Side-chain recognition of the toxin HicA by a minibinder

A histidine on a strand, just after a short threonine-glycine-serine loop, was the most distinctive residue of this site on the toxin HicA from Chloroflexota. Its ring offered both a flat face for packing and nitrogens for hydrogen bonding.

Target sequence: MSAKLPVLKPREVISALGKAGFSIKRQTGSHAVLYKPDIPRPVTVPVHTGDIPLGTLRAIIRQTNLTIDEFISLL

Starting minibinder, 91 residues: SREEIKREIRRIIEEGRGKSFKELYREFKRFLLENGFKTYEDRVLALIDFFDRYLEEYANSEEEREELFELFMELLAEDMDEDEERRLREQ

The predicted pose of the binder on its target:
Amino acid sequence: MSAKLPVLKPREVISALGKAGFSIKRQTGSHAVLYKPDIPRPVTVPVHTGDIPLGTLRAIIRQTNLTIDEFISLL
Amino acid sequence: SREEIKREIRRIIEEGRGKSFKELYREFKRFLLENGFKTYEDRVLALIDFFDRYLEEYANSEEEREELFELFMELLAEDMDEDEERRLREQ
Repeated sequence: MSAKLPVLKPREVISALGKAGFSIKRQTGSHAVLYKPDIPRPVTVPVHTGDIPLGTLRAIIRQTNLTIDEFISLL
Repeated sequence: SREEIKREIRRIIEEGRGKSFKELYREFKRFLLENGFKTYEDRVLALIDFFDRYLEEYANSEEEREELFELFMELLAEDMDEDEERRLREQ
């Protein structure tokens, strides 16, 4: 059984994506847009102070092309 | 052009009072498709810009922004699904 996704805050998600090679391309008051040179698809992460809903986190991970296990290994 | 995209975002949002986010998103996506933005990668930055502007104009609470972000991610997922289908058919 794959490991379950934990409840994460925006900074934790952005930190994990940084380890995968994503960097912030721009940020607004509502979200950050991250980009990795090898993948021509931006990833959006909310920047509010609360926990990210798990459904939203799964959608964010889908944008990365990482598997859930790969993402968890970067936490 | 970038200026043309920004002008269309403003027009859709300002003229769209009373319409849902989903309706306005679809209108803007149609504009992008008609203007040569054929892949998800071509469209996604413009769609993010559209979402930013919509939040600035209409969202009044953190709860609303969270709800709209979830809806936006669902719409982007639909766009990714459509694009994957196109790629498979182009073998």

The histidine was target H31. In the starting design, binder helix 3 met it along with target R26, R41 and P42, while helix 4 reached the target helix bearing T56, A59, R62 and Q63. Each variant was made by substitution in the parent, the best binder design up to that point, and was compared with it. All structures and outcomes here were predicted by computation, and none was tested in an experiment.

1. M73Q replaced a helix 4 methionine that lay against target A59, I60 and Q63. The variant was a better predicted binder and became the parent. Q73 left those partners for target T56, and helix 3 changed its contacts too: binder L45 and I48 moved from target P42 to V33 and T28, respectively, and binder E41 lost its salt bridge to target R41. An amide may have suited this partly polar surface better than methionine did, although the wider rearrangement could also have been responsible.

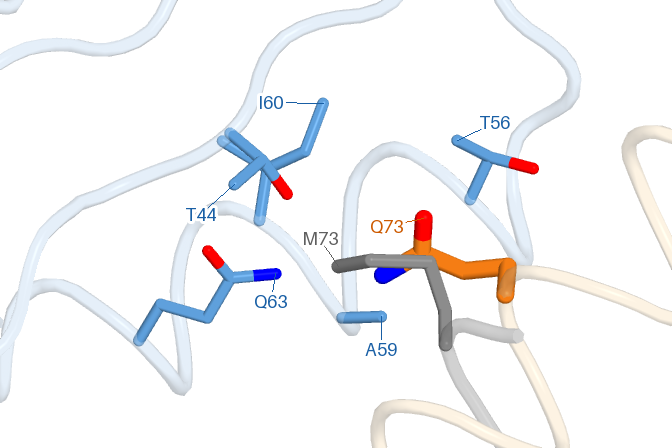
M73Q beside target T56, A59, I60 and Q63, with the old side chain in gray, the new one in orange and target residues in blue. Each close-up shows one of several predicted models, with close polar atoms joined by dashes; the description keeps to bonds found in a majority of the models.

2. I48S and M80L came together. Binder I48 had rested on target T28, H31 and T44, and M80 on target R41, R62 and Q63. The pair was predicted to weaken binding greatly and was dropped. S48 formed a hydrogen bond to H31 but no longer reached either threonine, and L80 kept only R41. The new bond probably could not repay the lost packing, but the cost could not be assigned to one position.

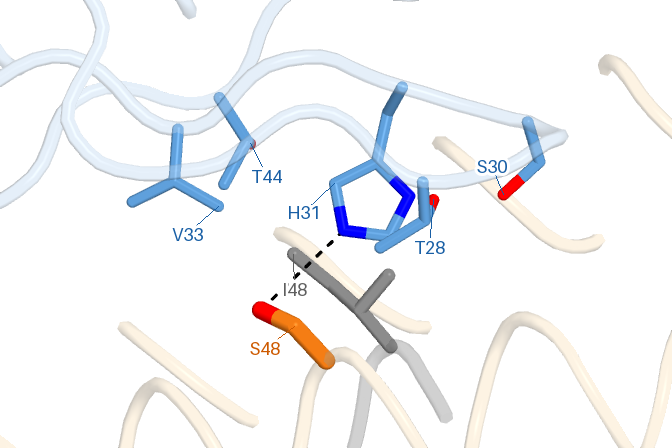
I48S with target T28, H31 and T44.

3. This variant combined E41A, F51Y and D81S. In the parent, E41 touched target P40, F51 lay against target S30 and H31, and D81 formed a salt bridge with target R62. The predicted effect was strongly negative, so the parent stayed. Y51 kept both partners, A41 only grazed target P42, and S81 held no lasting contact. Binder F69 also came away from S30 and H31. Leaving R62 without its acid was one plausible cause, and disturbed packing around the histidine was another.

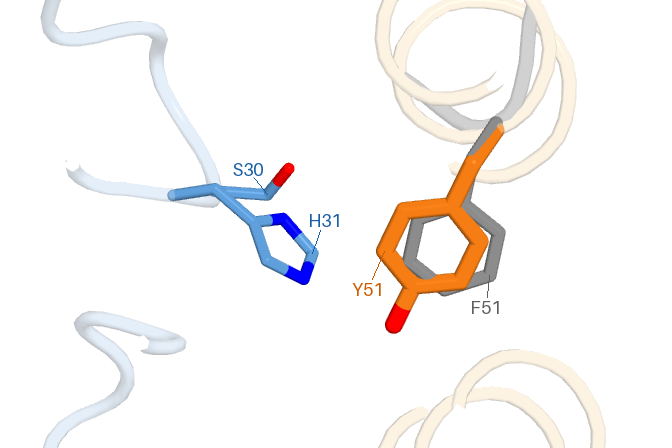
F51Y next to target S30 and H31.

4. E41A was next joined by I48W and E84S. Binder E41 had met target P40, I48 had covered target T28, H31 and T44, and E84 had lacked a steady partner. The variant was expected to be a much weaker binder and was discarded. It could not be placed reliably on the target, so its contacts were unknown. An indole may have been too large for the space that isoleucine filled, though that substitution was not tried alone.

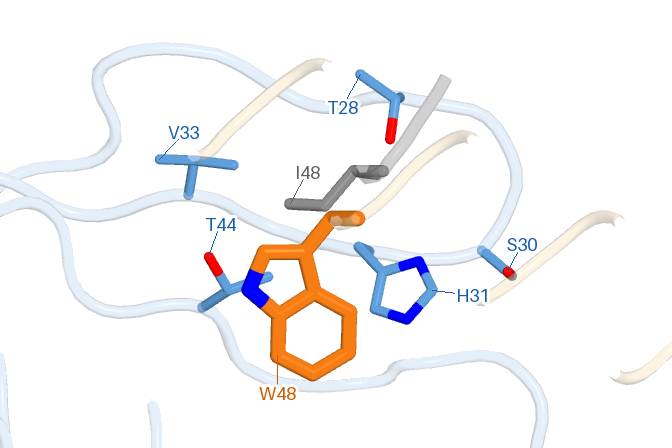
I48W shown with target T28, H31, V33 and T44.

5. L45I, D52T and E70A altered both contacting helices. Binder L45 had leaned on target R26 and V33, D52 had hydrogen-bonded to target T28 and S30, including the S30 backbone, and E70 had brushed target P53 and T56. The result was a poorer predicted binder and was not kept. I45 retained its partners and A70 still brushed T56, but T52 preserved only the bond to the S30 side chain. Position 52 seemed the likeliest source of the loss, since a carboxylate can accept hydrogen bonds from several loop donors at once.

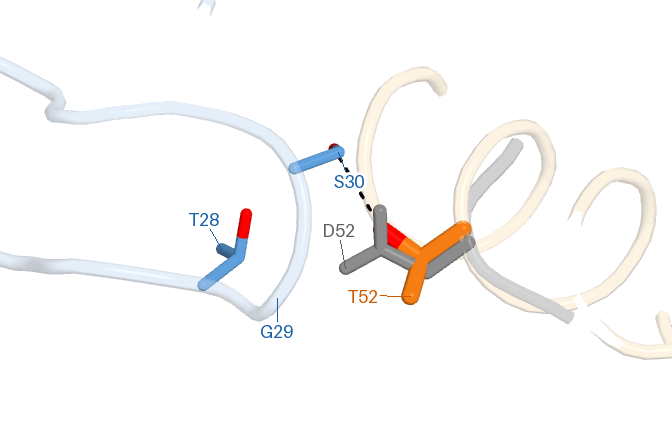
D52T at the target loop of T28, G29 and S30.

6. N60D put a negative charge on a binder loop residue that had no regular contact with the target. Predicted binding was essentially unchanged, and the parent was retained. D60 found no partner either, so the charge presumably lay too far away to matter.

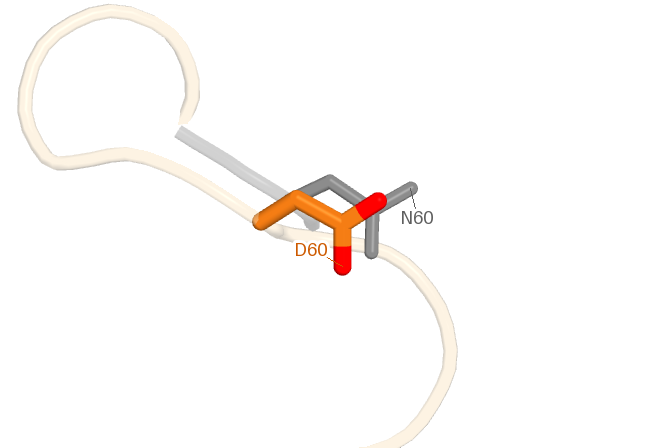
N60D, with no target residue near enough to be drawn.

7. E70R reversed the charge of a helix 4 residue that only skimmed target P53 and T56. The predicted effect was about neutral, and E70 stayed. The arginine made no persistent contact, which suggested that this position contributed little.

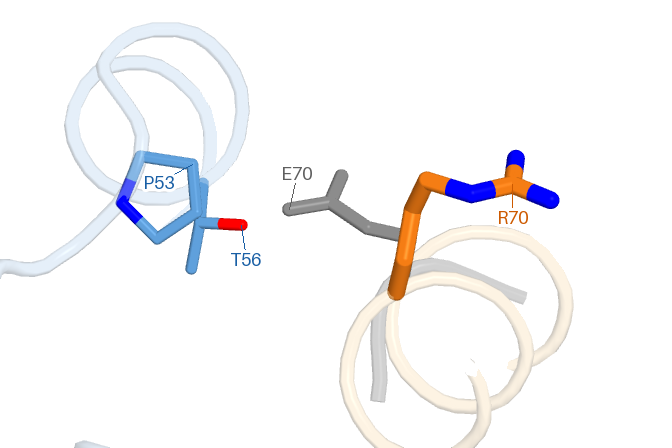
E70R with target P53 and T56.

8. D49E and L55Y enlarged two side chains of helix 3. Binder D49 had been salt-bridged to target R26, while L55 had just reached target S30. Together they were predicted to weaken binding severely, and neither was carried forward. No dependable arrangement of the complex emerged. The longer acid may have spoiled the geometry of the salt bridge, or the tyrosine may have crowded the target loop.

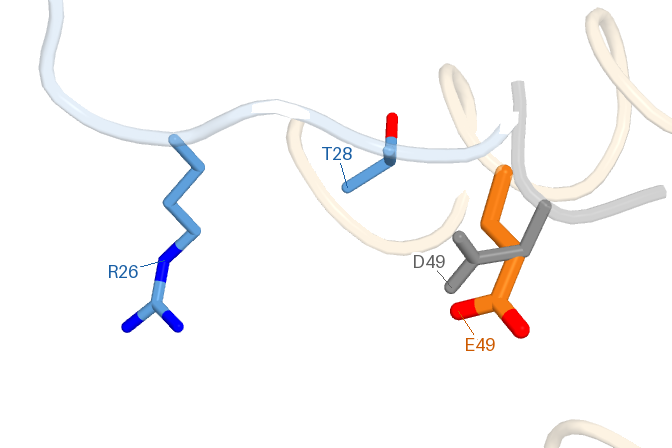
D49E shown with target R26 and T28.

9. R65K exchanged one basic residue for another at a helix 4 position with no stable target contact. This variant was expected to be a stronger binder, and it became the parent. K65 had no stable contact either, and the contacts did not explain the gain.

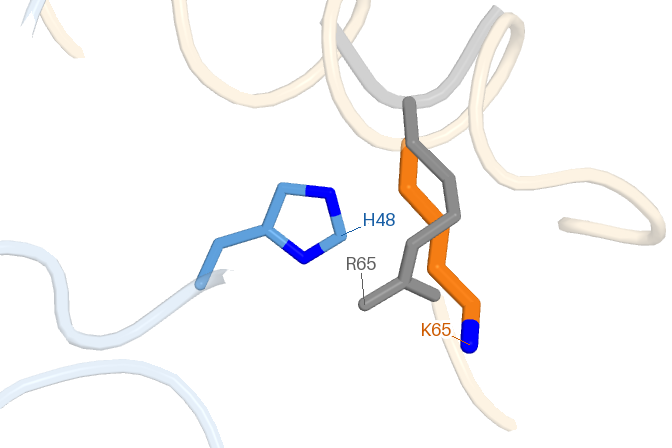
R65K and target H48.

10. F72Y, M80W and D81E each added bulk to helix 4. Binder F72 had touched target H31, M80 had spanned target R41, R62 and Q63, and D81 had paired with R62. A far poorer predicted binder resulted, and it was set aside. All of those contacts survived, and W80 added a backbone hydrogen bond with R41. Elsewhere new polar contacts formed, but binder D52 lost its bond to the target S30 backbone and Q73 left target A59. The larger side chains may have shifted the binder, though the contacts hardly accounted for so large a decline.

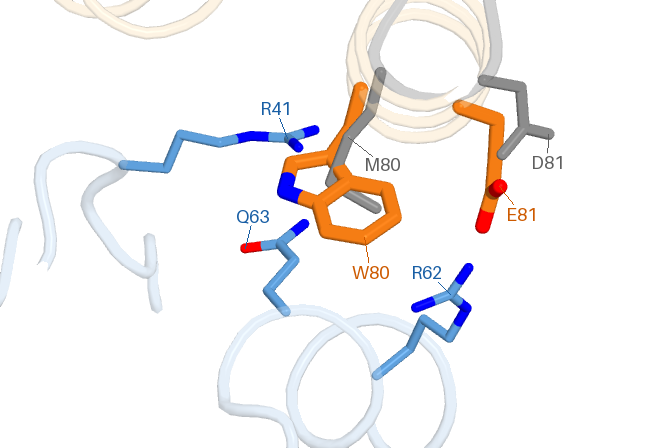
M80W and D81E beside target R41, R62 and Q63.

11. V44Y replaced a helix 3 valine that sat on target P42. The predicted effect was large and negative, and valine was retained. The variant had no trustworthy position on the target. Because this substitution stood alone, the loss belonged to it, most likely because a tyrosine ring did not fit where the helix passed close to the proline.

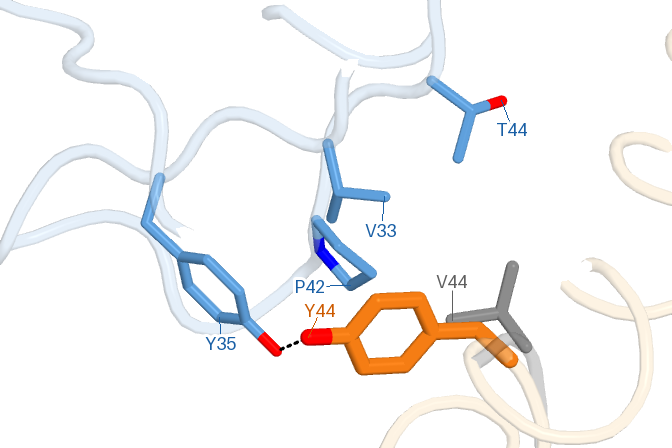
V44Y shown with target V33, Y35, P42 and T44.

12. F69I removed a helix 4 ring that contacted target S30, H31, P46 and H48. Binding was predicted to stay much the same, and the parent was kept. I69 held only P46 and H48, while binder Q73 left target A59 and hydrogen-bonded to H31. The ring's contacts with S30 and H31 may have been dispensable, or the new bond may have offset their loss.

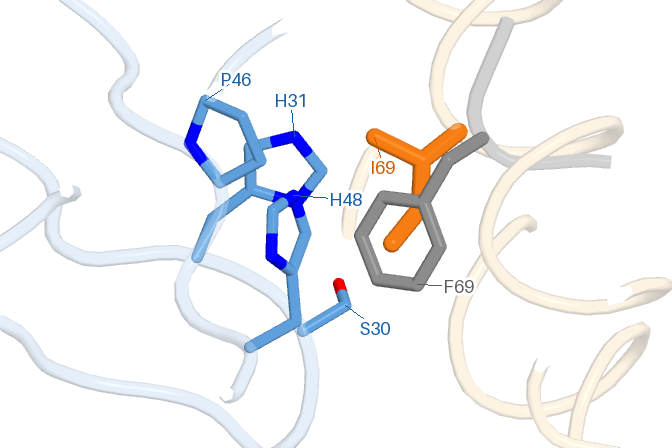
F69I among target S30, H31, P46 and H48.

13. E62Q neutralized a helix 4 acid in marginal contact with target T49. The substitution was predicted to weaken binding and was not adopted. Q62 grazed target H48 instead. Binder Q73 again traded target A59 for H31, and binder E84 gained a salt bridge to target R41. These contacts offered no clear explanation, although the lost charge may have reduced long-range attraction to an arginine-rich site.

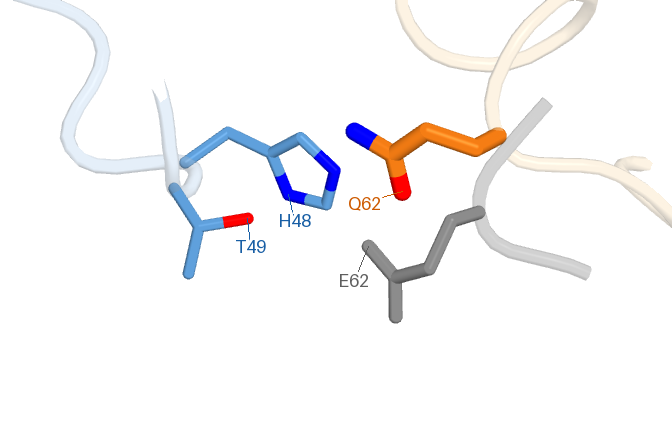
E62Q near target H48 and T49.

14. Y40W and L45E were combined with F69I. Binder Y40 had lain against target R41, L45 against target V33, and F69 against target S30, H31, P46 and H48. The predicted effect was positive, and all three passed into the new parent. W40 extended across target R41, P42 and Q63. E45 kept V33 while adding a salt bridge to target R26 and a hydrogen bond to target Y35. Binder I69 and Q73 behaved as in variant 12, and E84 paired with target R62. Since F69I alone had been neutral, the gain probably came from the broader ring, the new acid or both.

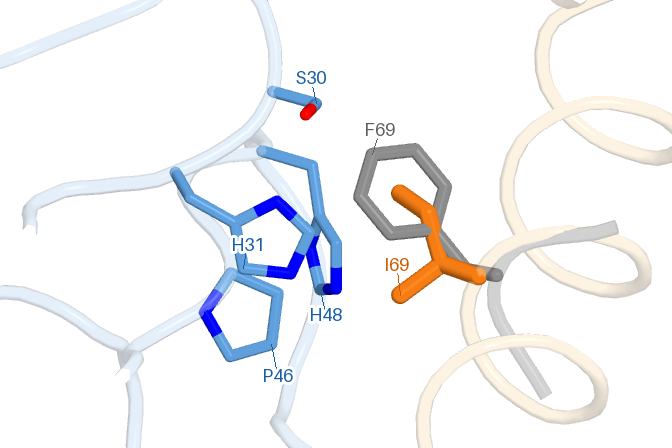
F69I in this variant, with target S30, H31, P46 and H48.

15. L88R placed a charge near the end of helix 4, where leucine had made no sustained target contact. The variant was neither a better nor a poorer predicted binder to any clear degree, so the parent stood. R88 also lacked a partner and apparently lay outside the interface.

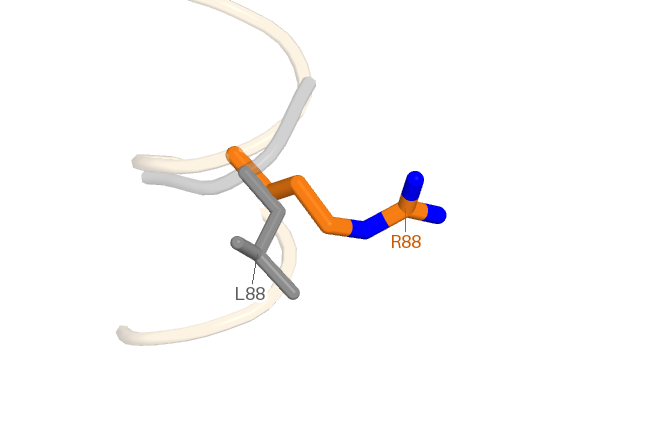
L88R, with no target residue within drawing distance.

16. E45A and E84H removed two binder acids. E45 had engaged target R26, V33 and Y35, and E84 had formed a salt bridge with target R62. The variant was expected to be a far weaker binder, and both glutamates stayed. A45 made only a backbone hydrogen bond with R26, and H84 had no steady partner. The lost pairing with the arginines was the likely cause, although the two substitutions were not separated.

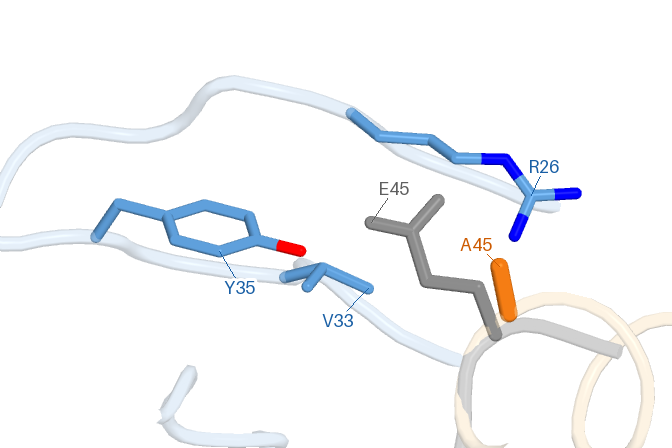
E45A with target R26, V33 and Y35.

17. A77V enlarged a helix 4 alanine that scarcely reached target A59 and R62. It gave a poorer predicted binder, and the parent was unchanged. V77 settled against A59, but on helix 3, W40 exchanged target Q63 for T44, E45 lost target V33, and I48 lost T44. Binder E66 gained contacts with target H48 and T49. In this parent, the added bulk may have tilted the binder at the expense of helix 3.

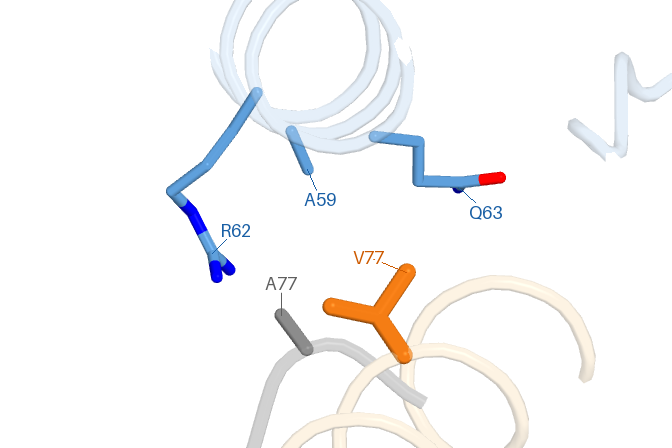
A77V facing target A59, R62 and Q63.

18. A77V was then paired with M80L, one helical turn away. In the parent, A77 lightly touched target A59 and R62, and M80 lay across target R41, R62 and Q63. The pair was predicted to strengthen binding and was kept. V77 pressed on both A59 and R62, L80 retained the methionine's partners, and binder Q73 gained a hydrogen bond to target T44. Helix 3 kept its contacts. Adding M80L thus reversed the outcome of variant 17, perhaps because the shorter leucine let valine seat properly. Leucine was never tried alone, and it had not produced a gain alongside I48S.

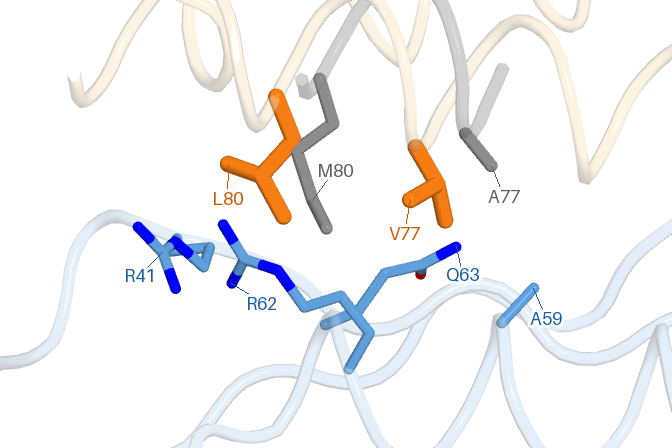
A77V and M80L with target R41, A59, R62 and Q63.

Variant 18 was the best design overall, carrying Y40W, L45E, R65K, F69I, M73Q, A77V and M80L. It was a far better predicted binder than the starting design, and its interface was modelled with confidence.

Final sequence: SREEIKREIRRIIEEGRGKSFKELYREFKRFLLENGFKTWEDRVEALIDFFDRYLEEYANSEEEKEELIELFQELLVEDLDEDEERRLREQ

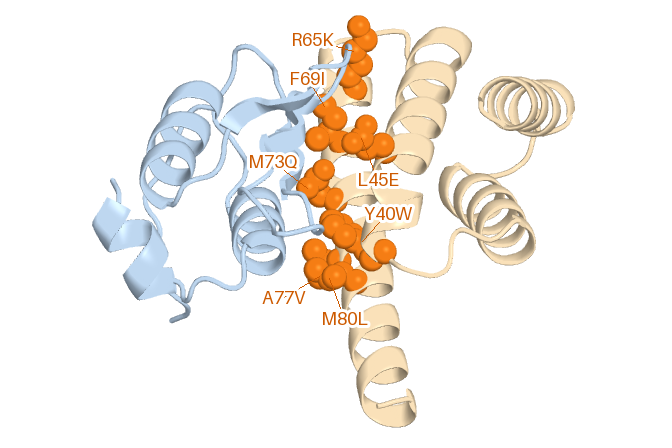
The final complex, with the target in pale blue, the binder in pale orange and side chains that differ from the start as orange spheres.

The predictions favored a binder that met the target's arginines with acids: E45 and D49 for target R26, D81 for target R62, and E84 for both R62 and target R41. Around target H31 they favored nonpolar packing from binder I48, F51 and F72, together with glutamine at 73 to bond with H31 and target T44, and aspartate at 52 to hold target T28 and S30. The best design also set a broad aromatic residue at 40 across target R41, P42 and Q63, a small branched one at 44 on P42, and valine and leucine together at 77 and 80 against the target helix. Binder position 69 accepted phenylalanine or isoleucine, the substitutions tried alone at 60, 70 and 88 mattered little, and lysine was preferred at 65 for no evident reason.

The predictions disfavored tyrosine at binder position 44, glutamine in place of E62, and valine at 77 while methionine remained at 80. They also went against combinations that resized I48, replaced D49 or D52, removed acids facing the arginines, or enlarged positions 72, 80 and 81 together.